Minibinder design review: acidic phospholipase A2

The binder covers a patch of loops and adjoining helices on acidic phospholipase A2 from Notechis scutatus scutatus, where the target's N-terminus lies near a phenylalanine and several charged side chains. Nothing was assayed: all structures and effects on binding are model predictions.

Target sequence: NVAQFDNMIECANYGSRPSWHYMEYGCYCGKEGSGTPVDELDRCCKAHDDCYTEAEKRRCHPKFSAYSWKCGSDGPTCDPETGCKRTVCDCDATAAKCFAKAPFNQANWNIDTETHCQ

Starting binder, 74 residues: KLSKEKKKELKEVLKEILKSIKFKGYISEKEKEKLIKDENLTDEDFEEIFDFLFDMYPYFFPKQKEKVKEILSQ

This is the structural model for those sequences.
Amino acid sequence: NVAQFDNMIECANYGSRPSWHYMEYGCYCGKEGSGTPVDELDRCCKAHDDCYTEAEKRRCHPKFSAYSWKCGSDGPTCDPETGCKRTVCDCDATAAKCFAKAPFNQANWNIDTETHCQ
Amino acid sequence: KLSKEKKKELKEVLKEILKSIKFKGYISEKEKEKLIKDENLTDEDFEEIFDFLFDMYPYFFPKQKEKVKEILSQ
């Protein structure tokens, strides 16, 4: 669920950046988005959005479904599960690792989506 | 296994909670409407949704929490 995703984000970056920094970033981070992603971090967010859309087509509820995961020395790891719980966990873990590797560009935080995300 | 009547009661509690959350947060207004309109929520879906909402808002909906417990215990 979204609270678990917040914790995964901070697991993947070893606490170096709080999860709320990824709200309202670019065209896709923290929002339903449109247009061309503005940078590498925004591409991570679009991929995460697409992963959730695919899970929802299979009747999963990514924001609410509680899955099983652990924070390891190499970042977040999903426990052996099947179905929606594993699918959503994989979406979140992939995104959390993607966020940790991508540069954070302050200029792309809270941009005007009407002018930049068409 | 929940009856149609109990699912309808749970849906009304869900509407009440979602309409009371007025600040920007994890659940957009579009997502609230999608949940409210979904006629195919399973027993597990209701349990996961309510578990999440009561964990995220532990002191905001005490009456709704008791009503959900009552419905699920019948």

Target residues are always labelled as such; all others are the binder's. At the start, Ile27, Leu35, Ile49 and Phe52 surround target Phe64, while Tyr26 and Phe52 meet target Val2. Salt bridges and hydrogen bonds border this patch. Each step mutates the baseline, the best design so far.

Step 1 makes Ile36→Leu and Glu47→Ala, and the binder is predicted to bind about as strongly. Neither position, in helices 2 and 3 respectively, keeps contact with the target before or after. A salt bridge appears between Asp45 and target Arg59 without evident benefit, and the baseline stays.

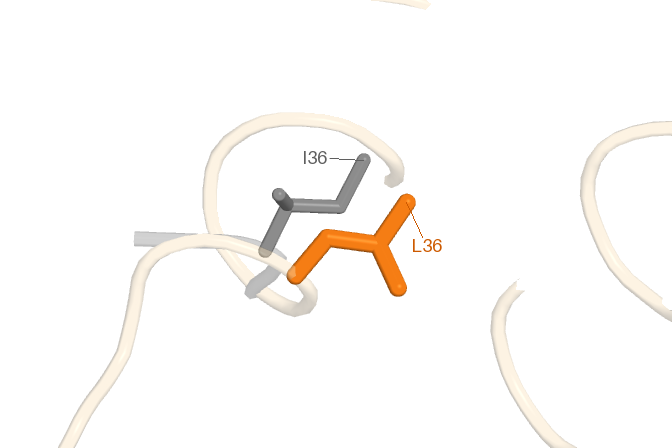
Ile36→Leu, with the old side chain gray and the new one orange; target residues, blue in close-ups, are too distant to appear. Throughout, dashed lines are the polar contacts of just the one model drawn; the text counts only contacts that most of the models share.

With Glu31→Tyr and Phe52→Val in step 2, predicted binding weakens sharply. In the baseline, Glu31 in helix 2 forms a salt bridge with target Lys63, and Phe52 in helix 3 lies against target Asn1, Val2 and Phe64. The mutant cannot be placed reliably and is dropped. Losing the charge, the large ring or both could be responsible.

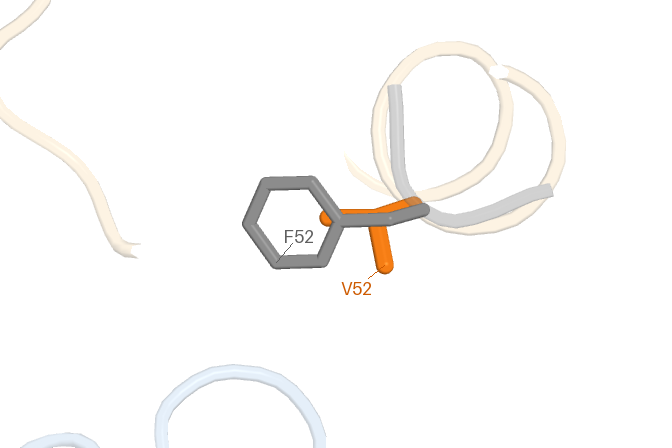
Phe52→Val, with the old binder overlaid on the new pose and no target residue near enough to draw.

In step 3, the modeled complex suggests that Tyr26→Leu, Asn40→Asp and Met56→Glu leave binding essentially unchanged. Loop residue 26 loses its hydrogen bond to target Asp6 but keeps its contact with target Val2 and its backbone hydrogen bond to target Lys63. Residue 40 keeps a backbone hydrogen bond to target Arg59, and residue 56 still only grazes target Ala3. Elsewhere, Glu48 loses its hydrogen bond to target Ser65. The baseline stands.

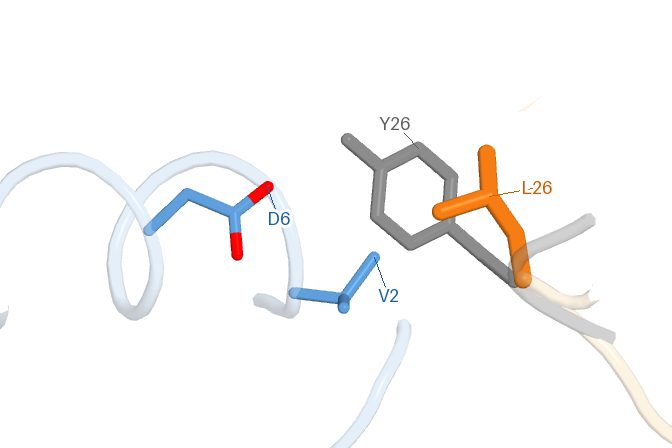
Tyr26→Leu beside target Val2 and Asp6.

Step 4 places Leu53→Phe and Met56→Glu in the baseline and shifts predicted binding favorably. Both sit in helix 3. Phe53 reaches target Phe64, where Leu53 had no lasting contact, and Glu56 now rests against target Ala3. The larger aromatic side chain plausibly fills out the pocket around target Phe64, although neither mutation is tested alone. Both are carried forward.

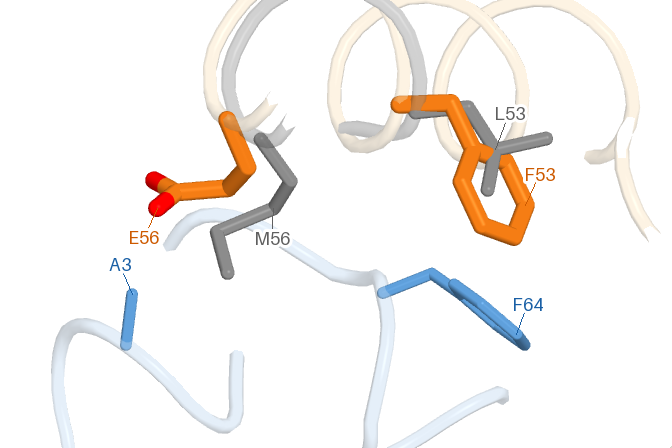
Leu53→Phe and Met56→Glu with target Ala3 and Phe64.

Step 5, Leu35→Val with Leu41→Thr, is a predicted regression. Val35 in helix 2 still meets target Phe64, but with a shorter side chain. In the following loop, Leu41 brushes target Arg59 and His61, whereas Thr41 brushes only the arginine. Reduced hydrophobic bulk may loosen the fit, and neither mutation is kept.

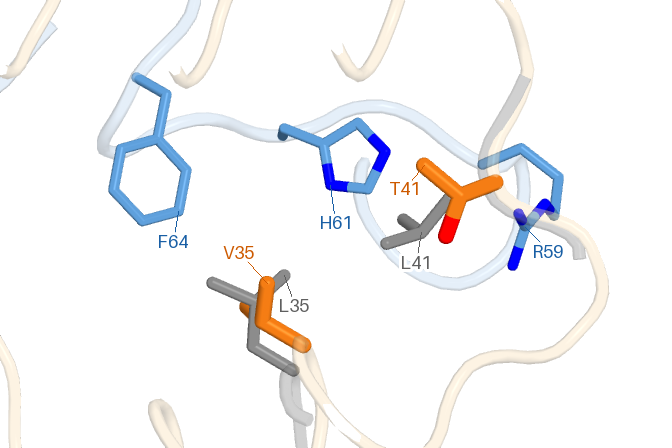
Leu35→Val and Leu41→Thr with target Arg59, His61 and Phe64.

The expected effect of Lys30→Tyr and Asn40→Gln in step 6 is that binding gets neither stronger nor weaker. Residue 30 in helix 2 only skims target Glu32 either way. Gln40 preserves the backbone hydrogen bond to target Arg59, a kind of contact that need not depend on the side chain. The baseline is retained.

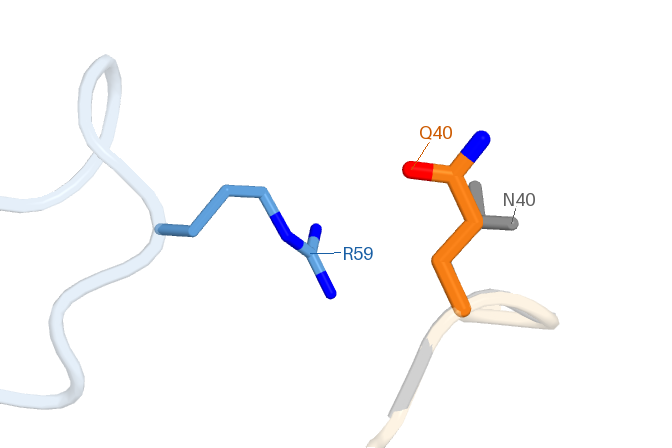
Asn40→Gln beside target Arg59.

If the binder takes Glu31→Tyr and Phe53→Leu, as in step 7, it is predicted to bind far less strongly. The mutations remove the carboxylate paired with target Lys63 and a ring touching target Phe64. No trustworthy pose emerges, and the pair is discarded. Since the starting binder docks with Leu53, and Tyr31 also features in step 2, suspicion falls mainly on position 31.

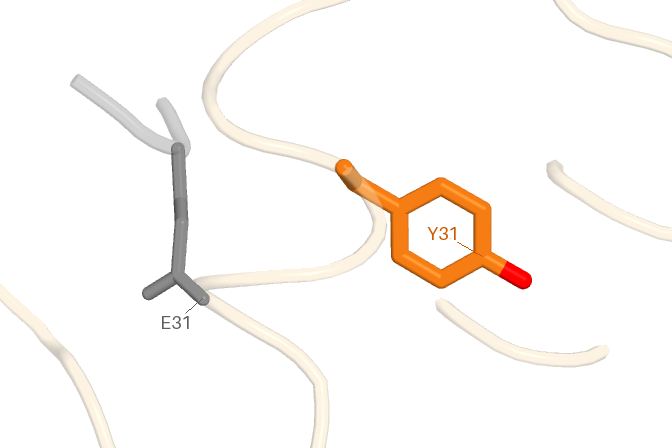
Glu31→Tyr, with the old binder superimposed on the new pose and no target residue within drawing range.

With Tyr26→Gln and Ser28→Arg in step 8, computed binding weakens. Gln26 keeps the backbone hydrogen bond to target Lys63 but loses target Val2. In the same loop, Ser28 scarcely reaches target Glu32, while Arg28 lies against target Lys31 and Glu32 and hydrogen-bonds to the former's backbone. It also brings positive charge close to target Lys63. Repulsion, lost nonpolar contact or both may outweigh the gains, and the baseline stays.

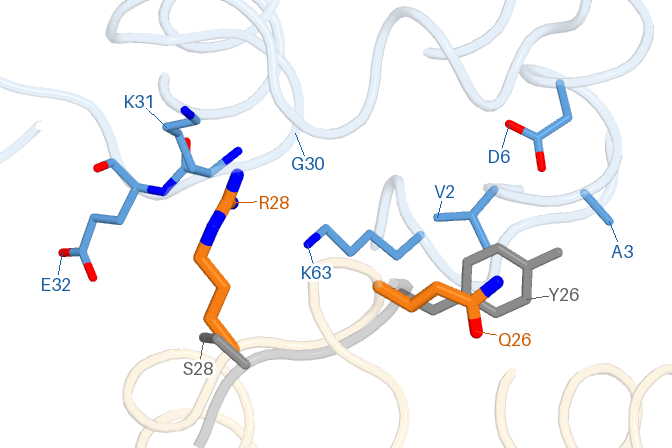
Tyr26→Gln and Ser28→Arg among target residues including Val2, Lys31, Glu32 and Lys63.

In step 9, the model suggests that Tyr26→Leu and Ile27→Leu tighten binding. Leu26 keeps the contacts with target Val2 and Lys63 while giving up target Asp6, and Leu27 touches target Phe64 as Ile27 did. Glu48 also loses a salt bridge to target Lys85, so the contacts alone do not explain the gain. Leucine, branching farther from the backbone than isoleucine, may fit better at 27. Both mutations join the baseline.

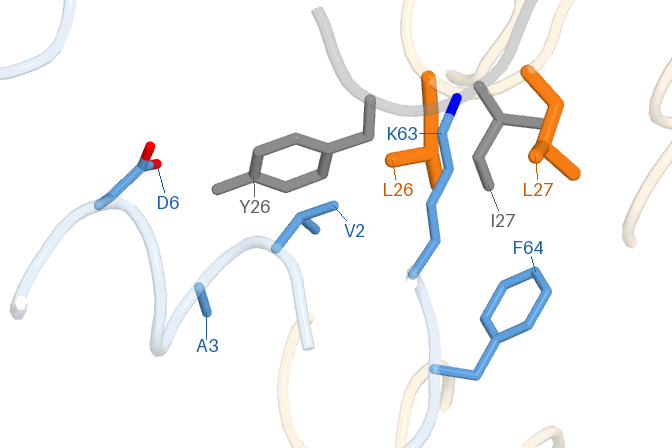
Tyr26→Leu and Ile27→Leu with target Val2, Ala3, Asp6, Lys63 and Phe64.

Leu27→Ile and Glu56→Met, placed in the baseline in step 10, shift predicted binding unfavorably. Residue 27's contact with target Phe64 and residue 56's with target Ala3 both become marginal. Salt bridges return from Lys34 to target Glu56 and from Glu48 to target Lys85, but apparently do not make up for the looser packing. Leu27 and Glu56 stay, their separate contributions unresolved.

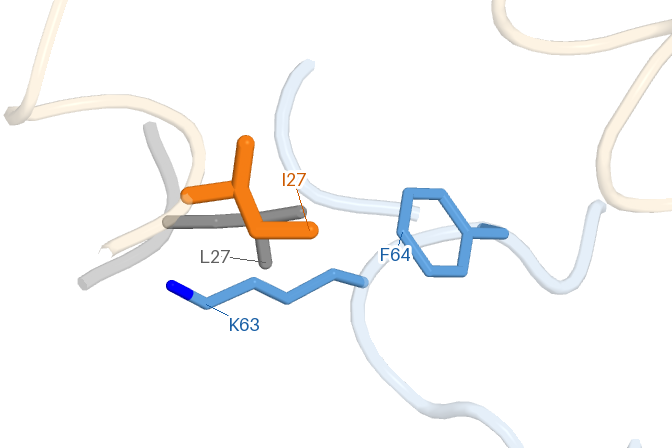
Leu27→Ile beside target Lys63 and Phe64.

Step 11, Lys34→Arg with Phe52→Gln, is a large predicted regression. Lys34 in helix 2 hardly reaches target Glu56 in the baseline, whereas Phe52 spans target Asn1, Val2 and Phe64. The mutant's placement is uncertain, and it is set aside. Taken with step 2, this points to the lost ring as the likelier cause, without isolating it.

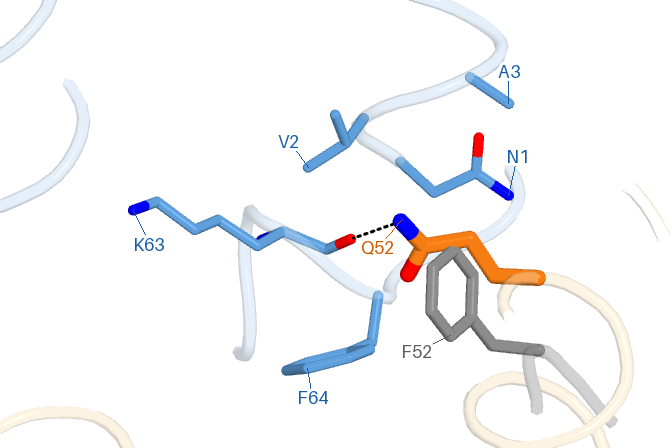
Phe52→Gln with target Asn1, Val2, Ala3, Lys63 and Phe64.

Step 12 makes Leu26→Asp, Leu41→Pro and Gln64→Asn, and the expected effect is much weaker binding. Beforehand, Leu26 covers target Val2, Leu41 grazes target His61, and Gln64 in helix 4 has no stable target contact. Afterward, the model finds no dependable pose. A charge facing valine could be costly, and proline could distort its loop. None of the three is kept.

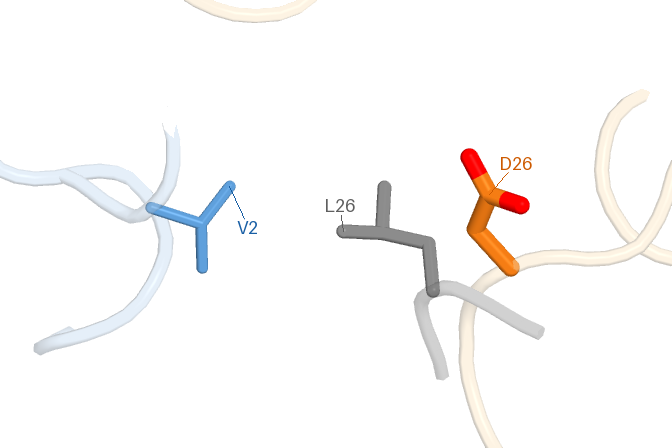
Leu26→Asp beside target Val2.

Given Phe61→Leu and Pro62→Ala in step 13, the binder is predicted to bind about as strongly as before. These residues sit where a loop enters helix 4, and neither engages the target in either form. Glu56 eases off target Ala3 while Asp45 pairs with target Arg59. The baseline is unchanged.

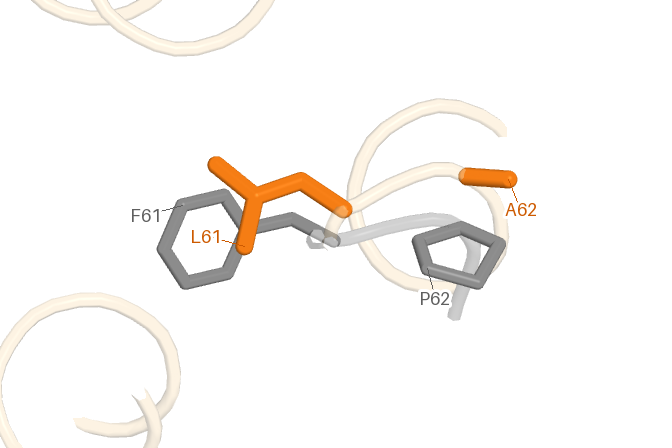
Phe61→Leu and Pro62→Ala, with no target residue close enough to show.

With Asn40→Asp and Glu66→Lys in step 14, predicted binding holds steady. Asn40 has no persistent contact in this baseline, and Asp40 restores the backbone hydrogen bond to target Arg59, apparently to little effect. Residue 66 in helix 4 stays off the interface. Neither mutation is adopted.

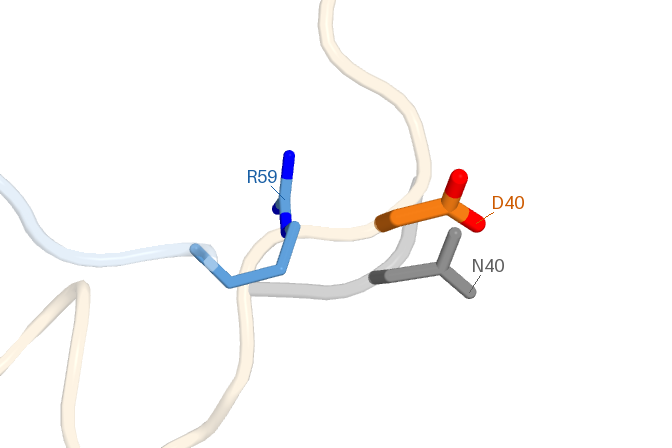
Asn40→Asp beside target Arg59.

In step 15, the modeled complex suggests that Asn40→Asp and Asp51→Gly do not appreciably change binding. Asp40 again gains the backbone hydrogen bond to target Arg59, while Glu56 loses its packing against target Ala3. Position 51, although in helix 3, has no lasting target contact either way. The baseline stands.

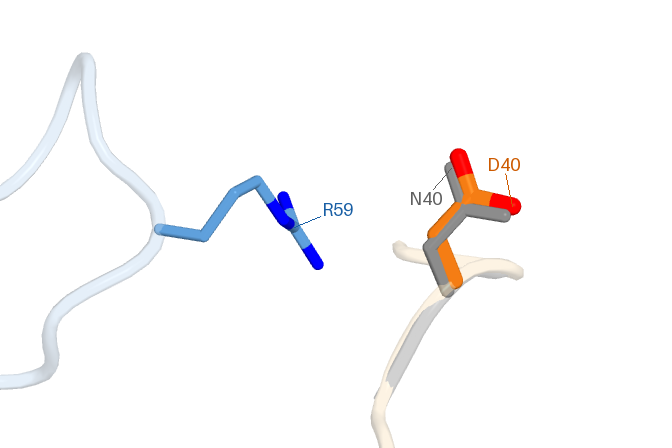
Asn40→Asp, shown with target Arg59.

Lys1→Gly, Glu9→Gln and Asn40→Asp, introduced in step 16, shift predicted binding slightly for the better. Residue 1 at the N-terminus and residue 9 in helix 1 remain outside the interface, and Asp40 gains only a glancing contact with target Arg59. The contacts do not account for this small gain. All three mutations are carried forward.

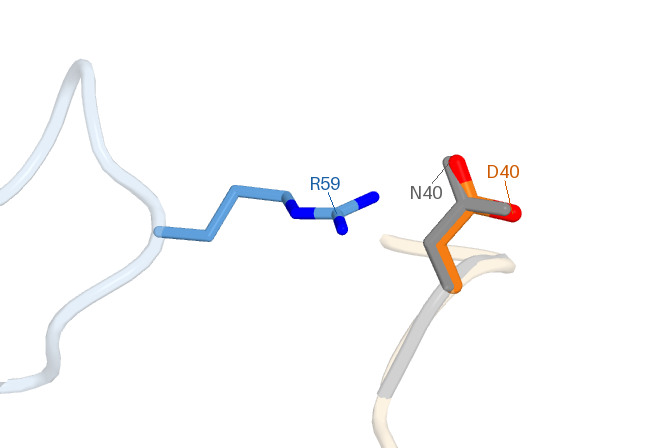
Asn40→Asp and nearby target Arg59.

The expected effect of Asp40→Glu and Lys69→Glu in step 17 is neither stronger nor weaker binding. Glu40 turns the glancing contact with target Arg59 into a backbone hydrogen bond, and residue 69 in helix 4 remains uninvolved. Position 40 seems tolerant of these polar side chains, and the baseline stays.

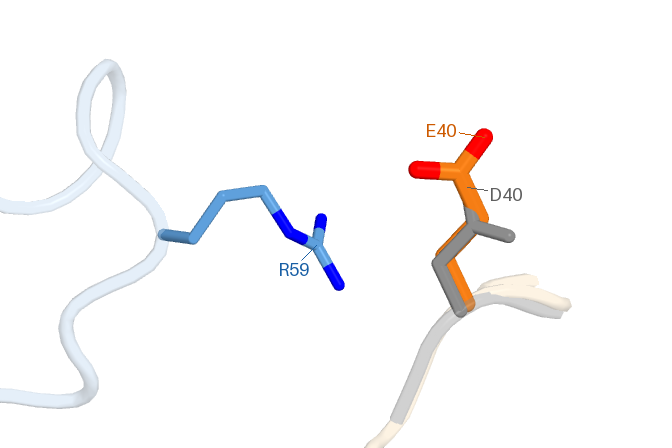
Asp40→Glu beside target Arg59.

The best design overall comes from step 16 and carries Lys1→Gly, Glu9→Gln, Tyr26→Leu, Ile27→Leu, Asn40→Asp, Leu53→Phe and Met56→Glu. It is predicted to bind far better than the start, with moderate confidence in the modeled interface.

Final binder: GLSKEKKKQLKEVLKEILKSIKFKGLLSEKEKEKLIKDEDLTDEDFEEIFDFFFDEYPYFFPKQKEKVKEILSQ

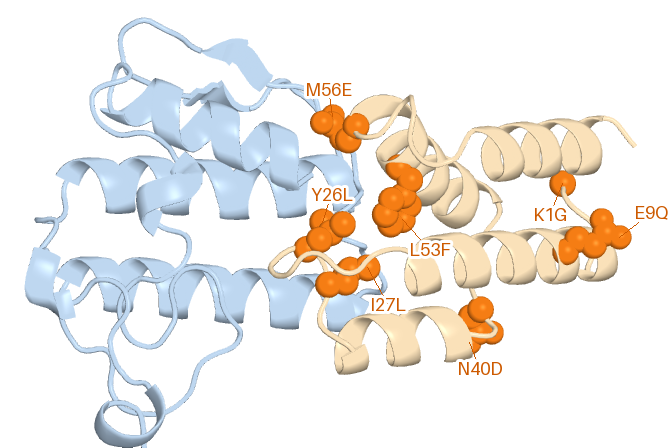
The final complex, with the target pale blue, the binder pale orange and side chains that differ from the start as orange spheres.

The predictions favor a close hydrophobic enclosure of target Phe64, built from Leu27, Leu35, Ile49, Phe52 and Phe53. They favor extending it over target Val2 with Phe52 and a nonpolar side chain such as leucine at 26, whose backbone hydrogen bond to target Lys63 persists while the bond to target Asp6 appears dispensable. Around the edge, the preferred design pairs acidic Glu31 with target Lys63, hydrogen-bonds Asp45 and Glu48 to target His61 and Ser65 respectively, and rests Glu56 against target Ala3.

The cautions are inferred from combined mutations. The predictions argue against small or polar replacements for Phe52, tyrosine in place of Glu31, glutamine or aspartate at 26, added positive charge near target Lys63, and trimming the leucines at 35 and 41. Extra polar bonds to target Arg59 or Glu32 bring little predicted benefit, so the fit around target Phe64 and Val2 and the charge pairing with target Lys63 come first.